# Fitting a nanobody to an HD domain-containing protein

The surface this nanobody covers is a patchwork of helices and loops, with charged, aromatic and aliphatic side chains and a glycine-rich stretch. It belongs to an HD domain-containing protein, possibly to just one domain of it. All structures and effects on binding described here come from computation, not experiment.

Target sequence: MINRLHMAMIELYKGDAKRIQHFCKVHSYAKLIAQMENVDDKCLFIIETAALTHDIGIHTCEEKYGECGGKLQEKEGPAIAAGLLDRLGFDSEVSERVQYLIGHHHTYNNIDGIDYQILVEADFLVNICDDNLTKDAALKAYNNIFKTESGKKICQEMFGL

Starting nanobody: QVQLVESGGGSVQAGGSLRLSCAASGQIEDFALLGWFRQAPGKEREGVAALDLILDFTYYADSVKGRFTVSLDNAKNTVYLQMNSLKPEDTALYYCAADDTYSFHWGSSGGYGYWGQGTQVTVSA

Predicted starting complex, target first:
């Protein structure tokens, strides 16, 4: 089911190789962190689903507003994900949690579960590199954002902290 | 509902200084980003400086590095932009912006949901 979702996201983002690579990398790190943290199978499934779909709102934001910041993504993404996950036969409980995660994935002041925390950590690992943040900024992210032992370890190794 | 009000704009000769203020009606520590933008006539709005409250970090456009300084006064719920060594090309309408969501692109206007009305800065040759 995750592979079907992955292919559906690639098809939805046809021609946008950077976005496709982004959600592939976020999914890989989110799955790795989740497995190393020993989350249960349902939590892992939610994490993998959310990681693949977290940026699903970007193209709609760009069409509507000409730009796509965190607030606009959180506004537009959940309904698009709901439609896709329903078409692919995802359980409503999973879809509802994934929509919540998408609607908050740039909001860090009320992280309410390990699935949300892992998604944020995985997204940071990818964006620190892809947006060429400095080593000093990576250290700040390590100290201020990362909470899982596994995410901290990966961040240290990736950025030489 | 957050309101942002800029003040401190005016006219100054090249080489002069101005300090812009942005007073917020909400709690400023609840934001992820606080930014200063400017728009000159006939140009697109551009990011000037930002305070990243998630990473505790400050950003500056290359054109203003070393001349402009952003600072925050939590007690007064106010963000400042100190502008030194002003040049005619700094002439613009300056906006304060904020958002409670995080953006990795601090200088993109789309990352900010709350905006002030702007304060005019005019620098004479």
């Amino acid at each position: 089911m995750i592979n079907r979702l992955h292919m559906a996201m690639i098809e939805l983002y046809k021609g946008d190789a950077k976005r496709i690579q982004h959600f592939c990398k976020v999914h890989s790190y989110a799955k790795l962190i989740a497995q190393m943290e020993n989350v249960d199978d349902k939590c892992l499934f939610i994490i993998e689903t959310a990681a693949l779909t977290h940026d699903i709102g970007i193209h709609t934001c760009e069409e509507k507003y000409g730009e796509c910041g965190g607030k606009l993504q959180e506004k537009e993404g959940p309904a698009i994900a709901a439609g896709l996950l329903d078409r692919l036969g995802f359980d409503s409980e999973v879809s509802e949690r994934v929509q919540y995660l998408i609607g908050h994935h740039h909001t860090y002041n009320n992280i309410d579960g390990i699935d949300y925390q892992i998604l944020v950590e995985a997204d940071f690992l990818v964006n620190i590199c892809d947006d060429n943040l400095t080593k000093d900024a990576a250290l700040k992210a390590y100290n201020n954002i990362f909470k899982t032992e596994s995410g901290k370890k990966i961040c240290q190794e990736m950025f030489g902290l | 509902q957050v309101q942002l009000v800029e003040s401190g704009g005016g006219s100054v000769q090249a080489g002069g200084s101005l300090r812009l203020s942005c007073a917020a009606s909400g709690q400023i520590e609840d934001f992820a980003l606080l930014g200063w933008f400017r728009q000159a006539p006939g140009k697109e709005r551009e990011g000037v400086a930002a305070l990243d409250l998630i990473l505790d970090f400050t950003y500056y456009a290359d054109s203003v590095k070393g001349r402009f300084t952003v600072s925050l006064d939590n007690a007064k719920n106010t963000v400042y932009l100190q502008m030194n060594s002003l040049k005619p090309e700094d002439t613009a309408l300056y906006y304060c912006a904020a958002d409670d969501t995080y953006s990795f692109h601090w200088g993109s206007s789309g990352g900010y949901g709350y905006w002030g009305q702007g304060t005019q800065v005019t620098v004479s040759a």

Numbering runs sequentially along each chain rather than following an antibody scheme. Initially, the binder's CDR2 loop lies against target Tyr108 and the helix bearing Lys140 and Asn144, while CDR3 spans target Glu67, Lys71, His106 and Phe124. Each step is compared with the best design so far, and substitutions are always in the binder.

## Step 1: Tyr102Asn/Phe104Arg

What happens when two CDR3 aromatics become polar?

Result: Predicted affinity falls sharply. Binder Tyr102 rested on target Tyr108 and Phe124 and hydrogen-bonded through its backbone to target His106, while binder Phe104 covered target Phe124, Asn127 and Asp131. The variant has no reliable pose, perhaps because it gives up both rings around target Phe124 at once.

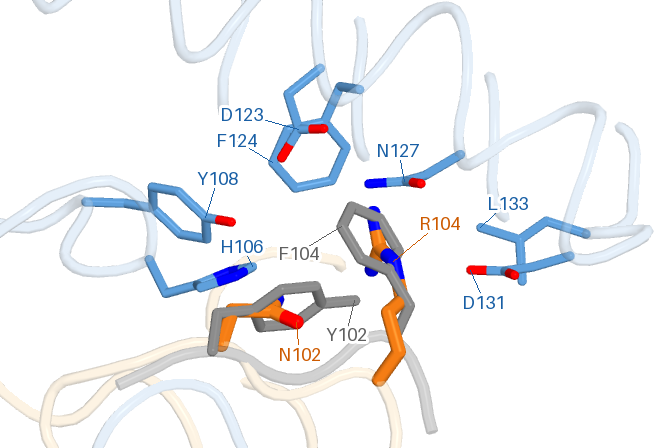
Tyr102Asn/Phe104Arg near target His106, Tyr108 and Phe124, with old side chains gray, new ones orange and target residues blue. The close-ups each come from a single predicted structure, whose polar contacts are dashed; a bond that most other predictions lack is treated as absent in the text.

## Step 2: Thr101Ser/Ser109Gln/Gly111Glu

How does CDR3 fare with one side chain shortened and two lengthened?

Result: The variant is predicted to bind more weakly. Binder Thr101 nestled among target Gly70, Lys71, Glu74 and His106, bonding to the Lys71 backbone. Serine keeps Gly70 and hydrogen-bonds to Glu74 but loses the rest. Binder Gln109 drops serine's bond to target Glu67. These losses seem to outweigh new bonds from binder Glu111 and Asp56 to target Gly70 and Lys140, respectively.

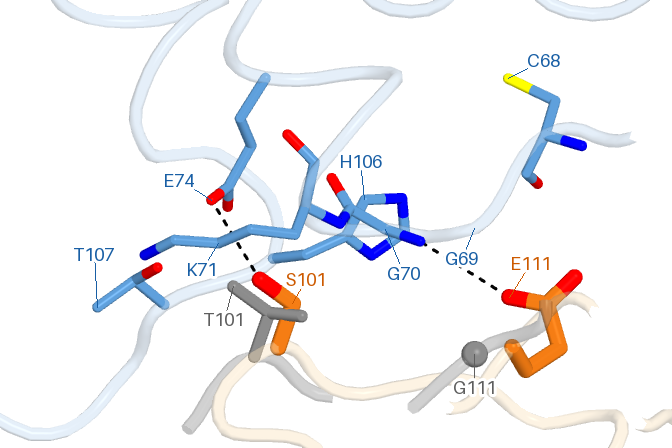
Thr101Ser and Gly111Glu beside target Gly69, Gly70, Lys71 and Glu74.

## Step 3: Thr101Tyr/Phe104Gln/His105Asp

What comes of adding a ring to CDR3 and removing two?

Result: This design underperforms badly in silico. No dependable pose emerges. Tyrosine may be too large for binder Thr101's niche, glutamine lacks binder Phe104's flat packing face, and aspartate brings a like charge where binder His105 grazed target Asp131.

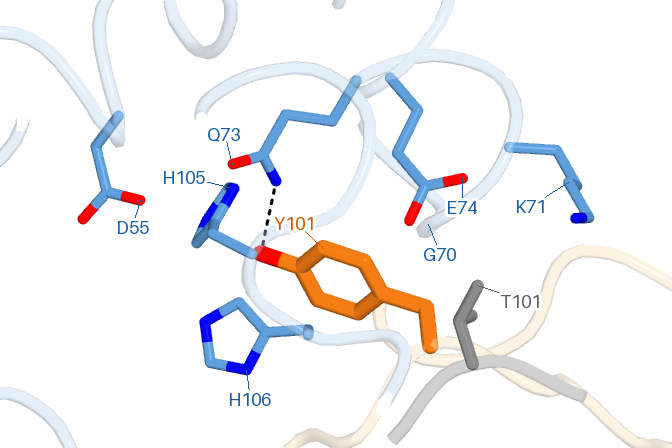
Thr101Tyr among target Gly70, Lys71, Glu74 and His106.

## Step 4: Leu55Met/Asp99Ser/Phe104Ile

How do two hydrophobic swaps and a lost charge affect CDR2 and CDR3?

Result: Predicted binding is much weaker. Binder Leu55 lay on target Lys140 and Ala141, and binder Asp99 against target Lys71. Removing an acid beside that lysine could hurt, as could reshaping binder position 104, but without a credible pose the cause stays open.

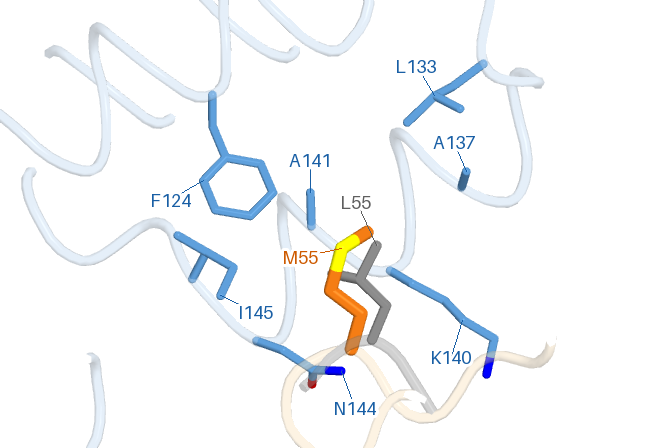
Leu55Met near target Lys140, Ala141 and Asn144.

## Step 5: Ile54Pro/Asp100Glu/Phe104Ser

What follows from a proline in CDR2, with a longer acid and a serine in CDR3?

Result: The substitutions are predicted to impair binding severely. The model finds no convincing placement. Binder Ile54 touched target Tyr108 and Ile145 and made a backbone hydrogen bond to target Asn144, an arrangement proline could distort. Serine strips away binder Phe104's ring, whereas glutamate retains the charge binder Asp100 paired with target Lys71.

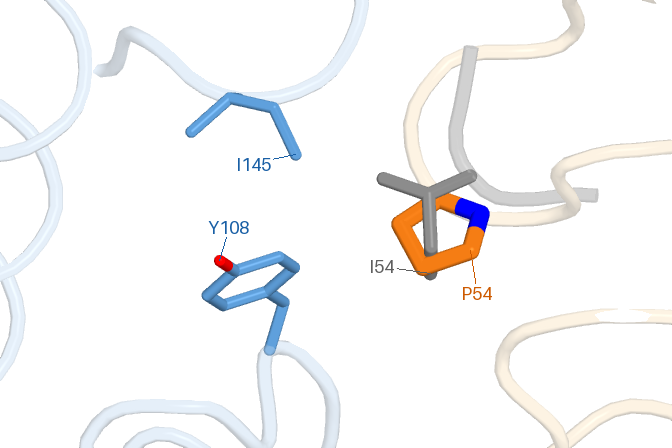
Ile54Pro beside target Tyr108 and Ile145.

## Step 6: Asp99Glu/Gly113Asp

What is the effect of lengthening one CDR3 acid and adding another?

Result: Predicted affinity rises, and both substitutions are carried forward. Binder Glu99 loses aspartate's contact with target Lys71, but binder Asp113 now lies against that lysine, and binder Tyr114 hydrogen-bonds to it. Extra negative charge plausibly suits this positive side chain. In CDR2, Leu55 gains a backbone bond to target Asn144 while Ile54 leaves target Ile145.

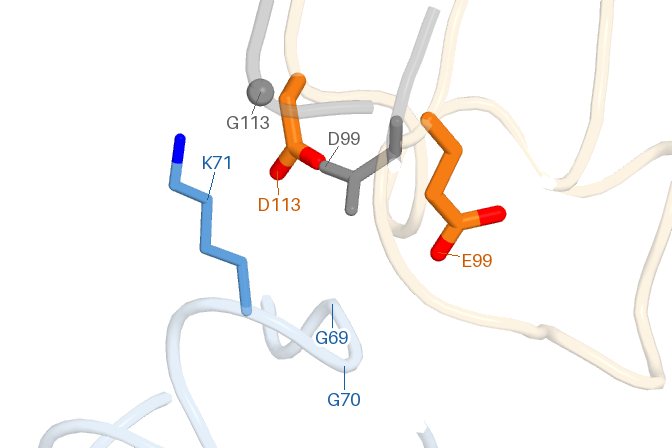
Asp99Glu/Gly113Asp near target Gly69, Gly70 and Lys71.

## Step 7: Gly110Leu/Gly111Glu

How does the design respond when neighbouring CDR3 glycines acquire side chains?

Result: It is predicted to bind far more weakly. The binder's glycines only skimmed target Glu67, Cys68 and Gly69, and the variant cannot be placed with confidence. In this design the loop may lack the room or flexibility for both additions, though the contacts do not settle that.

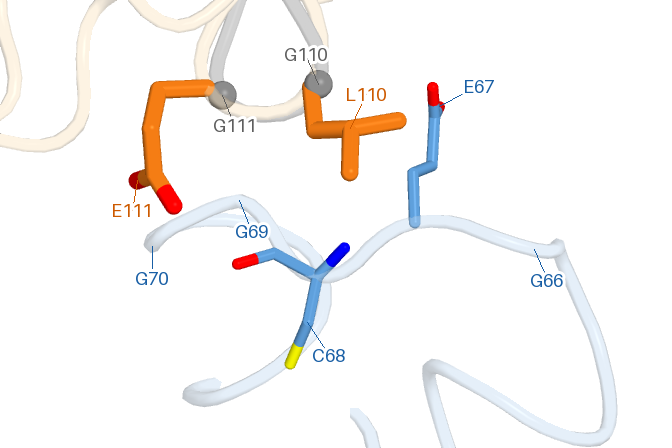
Gly110Leu/Gly111Glu laid onto the earlier design's pose, beside target Glu67, Cys68 and Gly69.

## Step 8: Ile54Trp/Phe57Tyr/Phe104Thr

What if CDR2 gains bulk while CDR3 loses some?

Result: Predicted binding weakens greatly, with no trustworthy pose. Tryptophan may crowd target Tyr108, where binder Ile54 sat. Tyrosine adds a hydroxyl where binder Phe57 met target Asp136 and Ala137, and threonine offers little of binder Phe104's surface. Any of these could contribute.

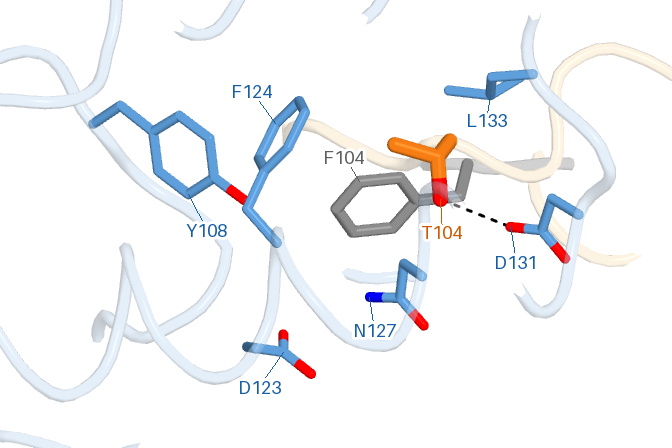
Phe104Thr near target Phe124, Asn127 and Asp131.

## Step 9: Asp56Glu/Gly110Gln/Tyr114Asp

Where does a longer CDR2 acid lead, alongside an amide and an acid in CDR3?

Result: Predicted affinity is essentially unchanged, so the substitutions are not kept. Binder Glu56 loses aspartate's salt bridge to target Lys140, and binder Asp114 loses tyrosine's bond to target Lys71. Binder Gln110 settles on target Glu67 and binder Ile54 regains target Ile145, so gains and losses may cancel.

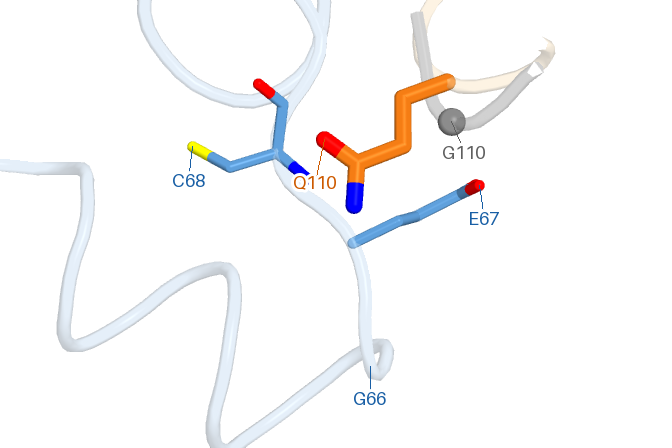
Gly110Gln beside target Gly66, Glu67 and Cys68.

## Step 10: Asp30Asn/Phe57Met/Asp100Glu

What does one substitution in each CDR do?

Result: The variant outperforms the best design so far in silico and replaces it. Binder Met57 keeps phenylalanine's contacts with target Asp136 and Ala137 and also reaches Lys140, perhaps through its flexibility. Binder Glu100 preserves the salt bridge to target Lys71, while position 30 in CDR1 still has no steady partner. Binder Ile54 recovers target Ile145, and binder Leu55 loses its bond to target Asn144. No single substitution can be credited.

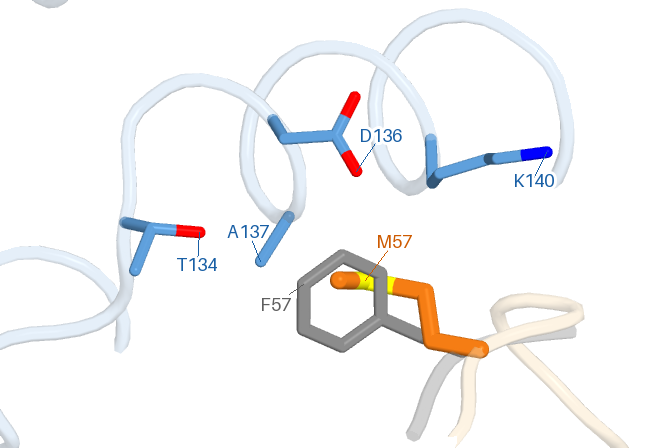
Phe57Met near target Asp136, Ala137 and Lys140.

## Step 11: Thr101Leu/Tyr102Ala

How do aliphatic side chains fare at these adjacent CDR3 positions?

Result: Predicted affinity drops steeply, and the pose becomes uncertain. Leucine is bulkier than binder Thr101 and has no hydroxyl to offer the backbone of target Lys71. Alanine removes the ring that lay on target Tyr108 and Phe124. Both changes probably disturb the loop's seat beside target His106.

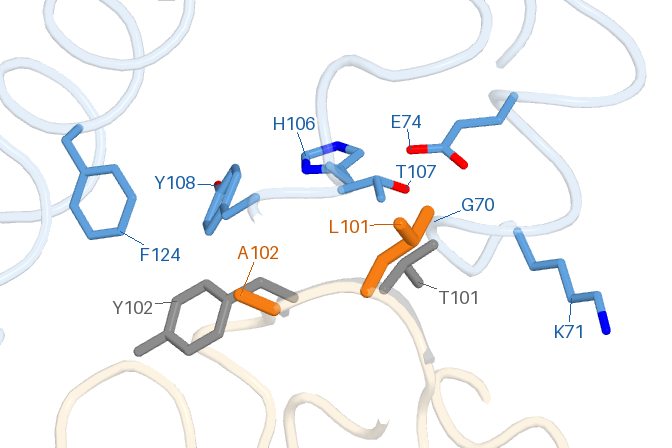
Thr101Leu/Tyr102Ala laid onto the earlier design's pose, near target Lys71, His106 and Tyr108.

## Step 12: Phe104Arg/Gly110Leu/Gly111Glu

What happens when CDR3 substitutions from steps 1 and 7 are combined in the current design?

Result: The binder is predicted to bind more tightly, and all three are kept. The pose shifts. Binder Arg104 gives up phenylalanine's packing and merely brushes target Asp131 and Leu133. Where glycines hardly made contact, binder Leu110 now presses on target Tyr65, Glu67 and Leu72, and binder Glu111 lies along target Gly69 and Lys71, hydrogen-bonding to the Gly70 and Lys71 backbone.

Binder Asn30 gains a backbone bond to target Asn109, and binder Glu99 returns to target Lys71. In CDR2, Asp56 packs against target Lys140 as Leu55 leaves it, and Met57 lifts off target Asp136 and Ala137.

Releasing Phe104 may let the binder move to accommodate the pair from step 7. However, the step 10 substitutions are also present, so arginine's role is not isolated.

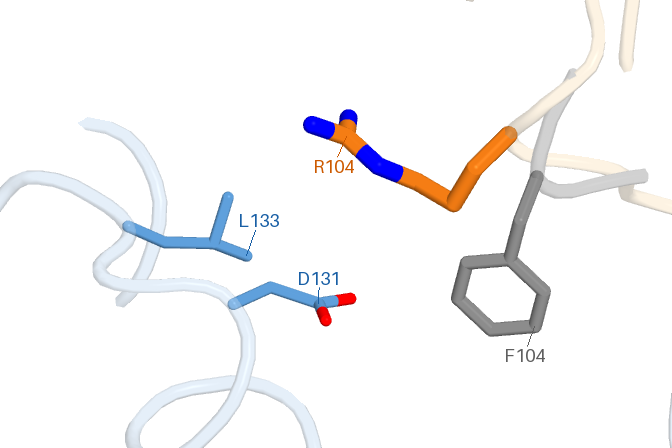
Phe104Arg near target Asp131 and Leu133, with the old binder laid onto the new pose.

## Step 13: Ile54Glu/Glu111Trp/Asp113Gln

What results from adding an acid to CDR2 and taking two from CDR3?

Result: These changes are predicted to impair binding heavily. Binder Glu111 bonded to the target backbone at Gly70 and Lys71, and binder Asp113 formed a salt bridge with Lys71. Neither replacement is charged, while Glu54 brings charge to the hydrophobic patch of target Tyr108 and Ile145. These are likely costs, though no firm pose confirms them.

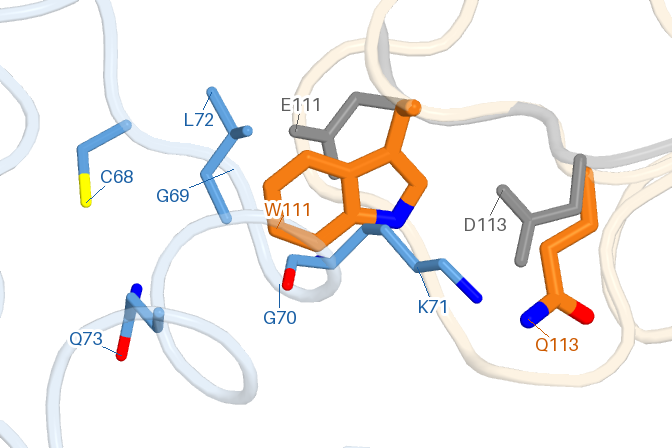
Glu111Trp/Asp113Gln laid onto the earlier design's pose, beside target Gly69, Gly70 and Lys71.

## Step 14: Ile54Tyr/Ser108Thr/Leu110Phe

How do larger side chains behave in CDR2 and CDR3?

Result: The variant underperforms by a wide margin in silico. Binder Tyr54 keeps isoleucine's contacts, and binder Thr108 keeps serine's bond to target Glu67 while adding packing. Binder Phe110 holds target Tyr65 and Leu72 but loses Glu67, and binder Leu55 and Tyr102 gain target Phe124. The contacts do not explain so large a decline.

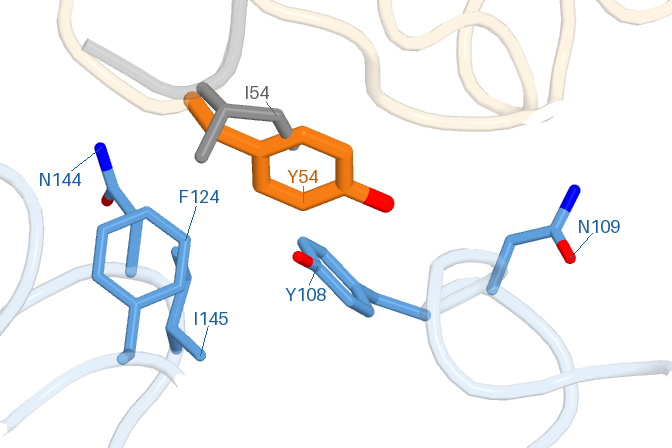
Ile54Tyr near target Tyr108, Asn144 and Ile145.

## Step 15: Glu99Arg/Ser103Asn/Leu110Phe

What does a charge reversal in CDR3 do, together with two enlargements?

Result: Predicted binding is far weaker. Binder Arg99 loses glutamate's salt bridge to target Lys71, which probably repels it. Binder Asn103 drops serine's bond to the target Gly70 backbone. Binder Phe110 touches target Glu67 and Gly69 but abandons Tyr65 and Leu72. Binder Glu100 also loses its bond to target Asn109, and added packing by binder Leu55 apparently cannot compensate.

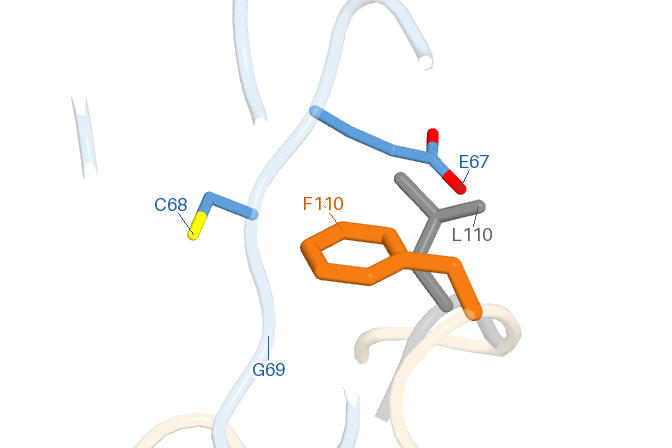
Leu110Phe near target Glu67, Cys68 and Gly69, with the old binder laid onto the new pose.

## What this target wants from a binder

The best design overall comes from step 12 and carries Asp30Asn/Phe57Met/Asp99Glu/Asp100Glu/Phe104Arg/Gly110Leu/Gly111Glu/Gly113Asp. It has a confidently modelled interface and is predicted to bind far more tightly than the starting nanobody.

Final sequence: QVQLVESGGGSVQAGGSLRLSCAASGQIENFALLGWFRQAPGKEREGVAALDLILDMTYYADSVKGRFTVSLDNAKNTVYLQMNSLKPEDTALYYCAAEETYSRHWGSSLEYDYWGQGTQVTVSA

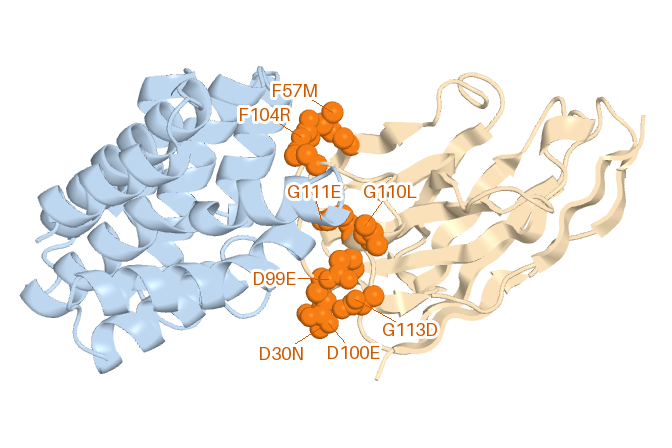
The final complex, with the target pale blue, the binder pale orange and side chains that differ from the start as orange spheres.

The predictions favor acids around target Lys71: binder Glu99 and Asp113 for salt bridges, and Glu111 for the adjoining backbone. In the shifted pose, they favor leucine at binder position 110 against target Tyr65 and Leu72. Small hydroxyl side chains suit binder positions 101, 103 and 108, which bond to target Glu74, Gly70 and Glu67, respectively. Target Tyr108 takes hydrophobic packing from binder Tyr102 and Ile54, and target Lys140 pairs with binder Asp56.

The predictions argue against removing or reversing charge near target Lys71, replacing binder Ile54, Thr101 or Tyr102, and putting phenylalanine at binder position 110. Binder Phe104 proves dispensable only in the company of Leu110 and Glu111. Because every step changes several residues, these preferences are inferences about combinations, and a substitution that accompanies a predicted loss in one setting can belong to a gain in another.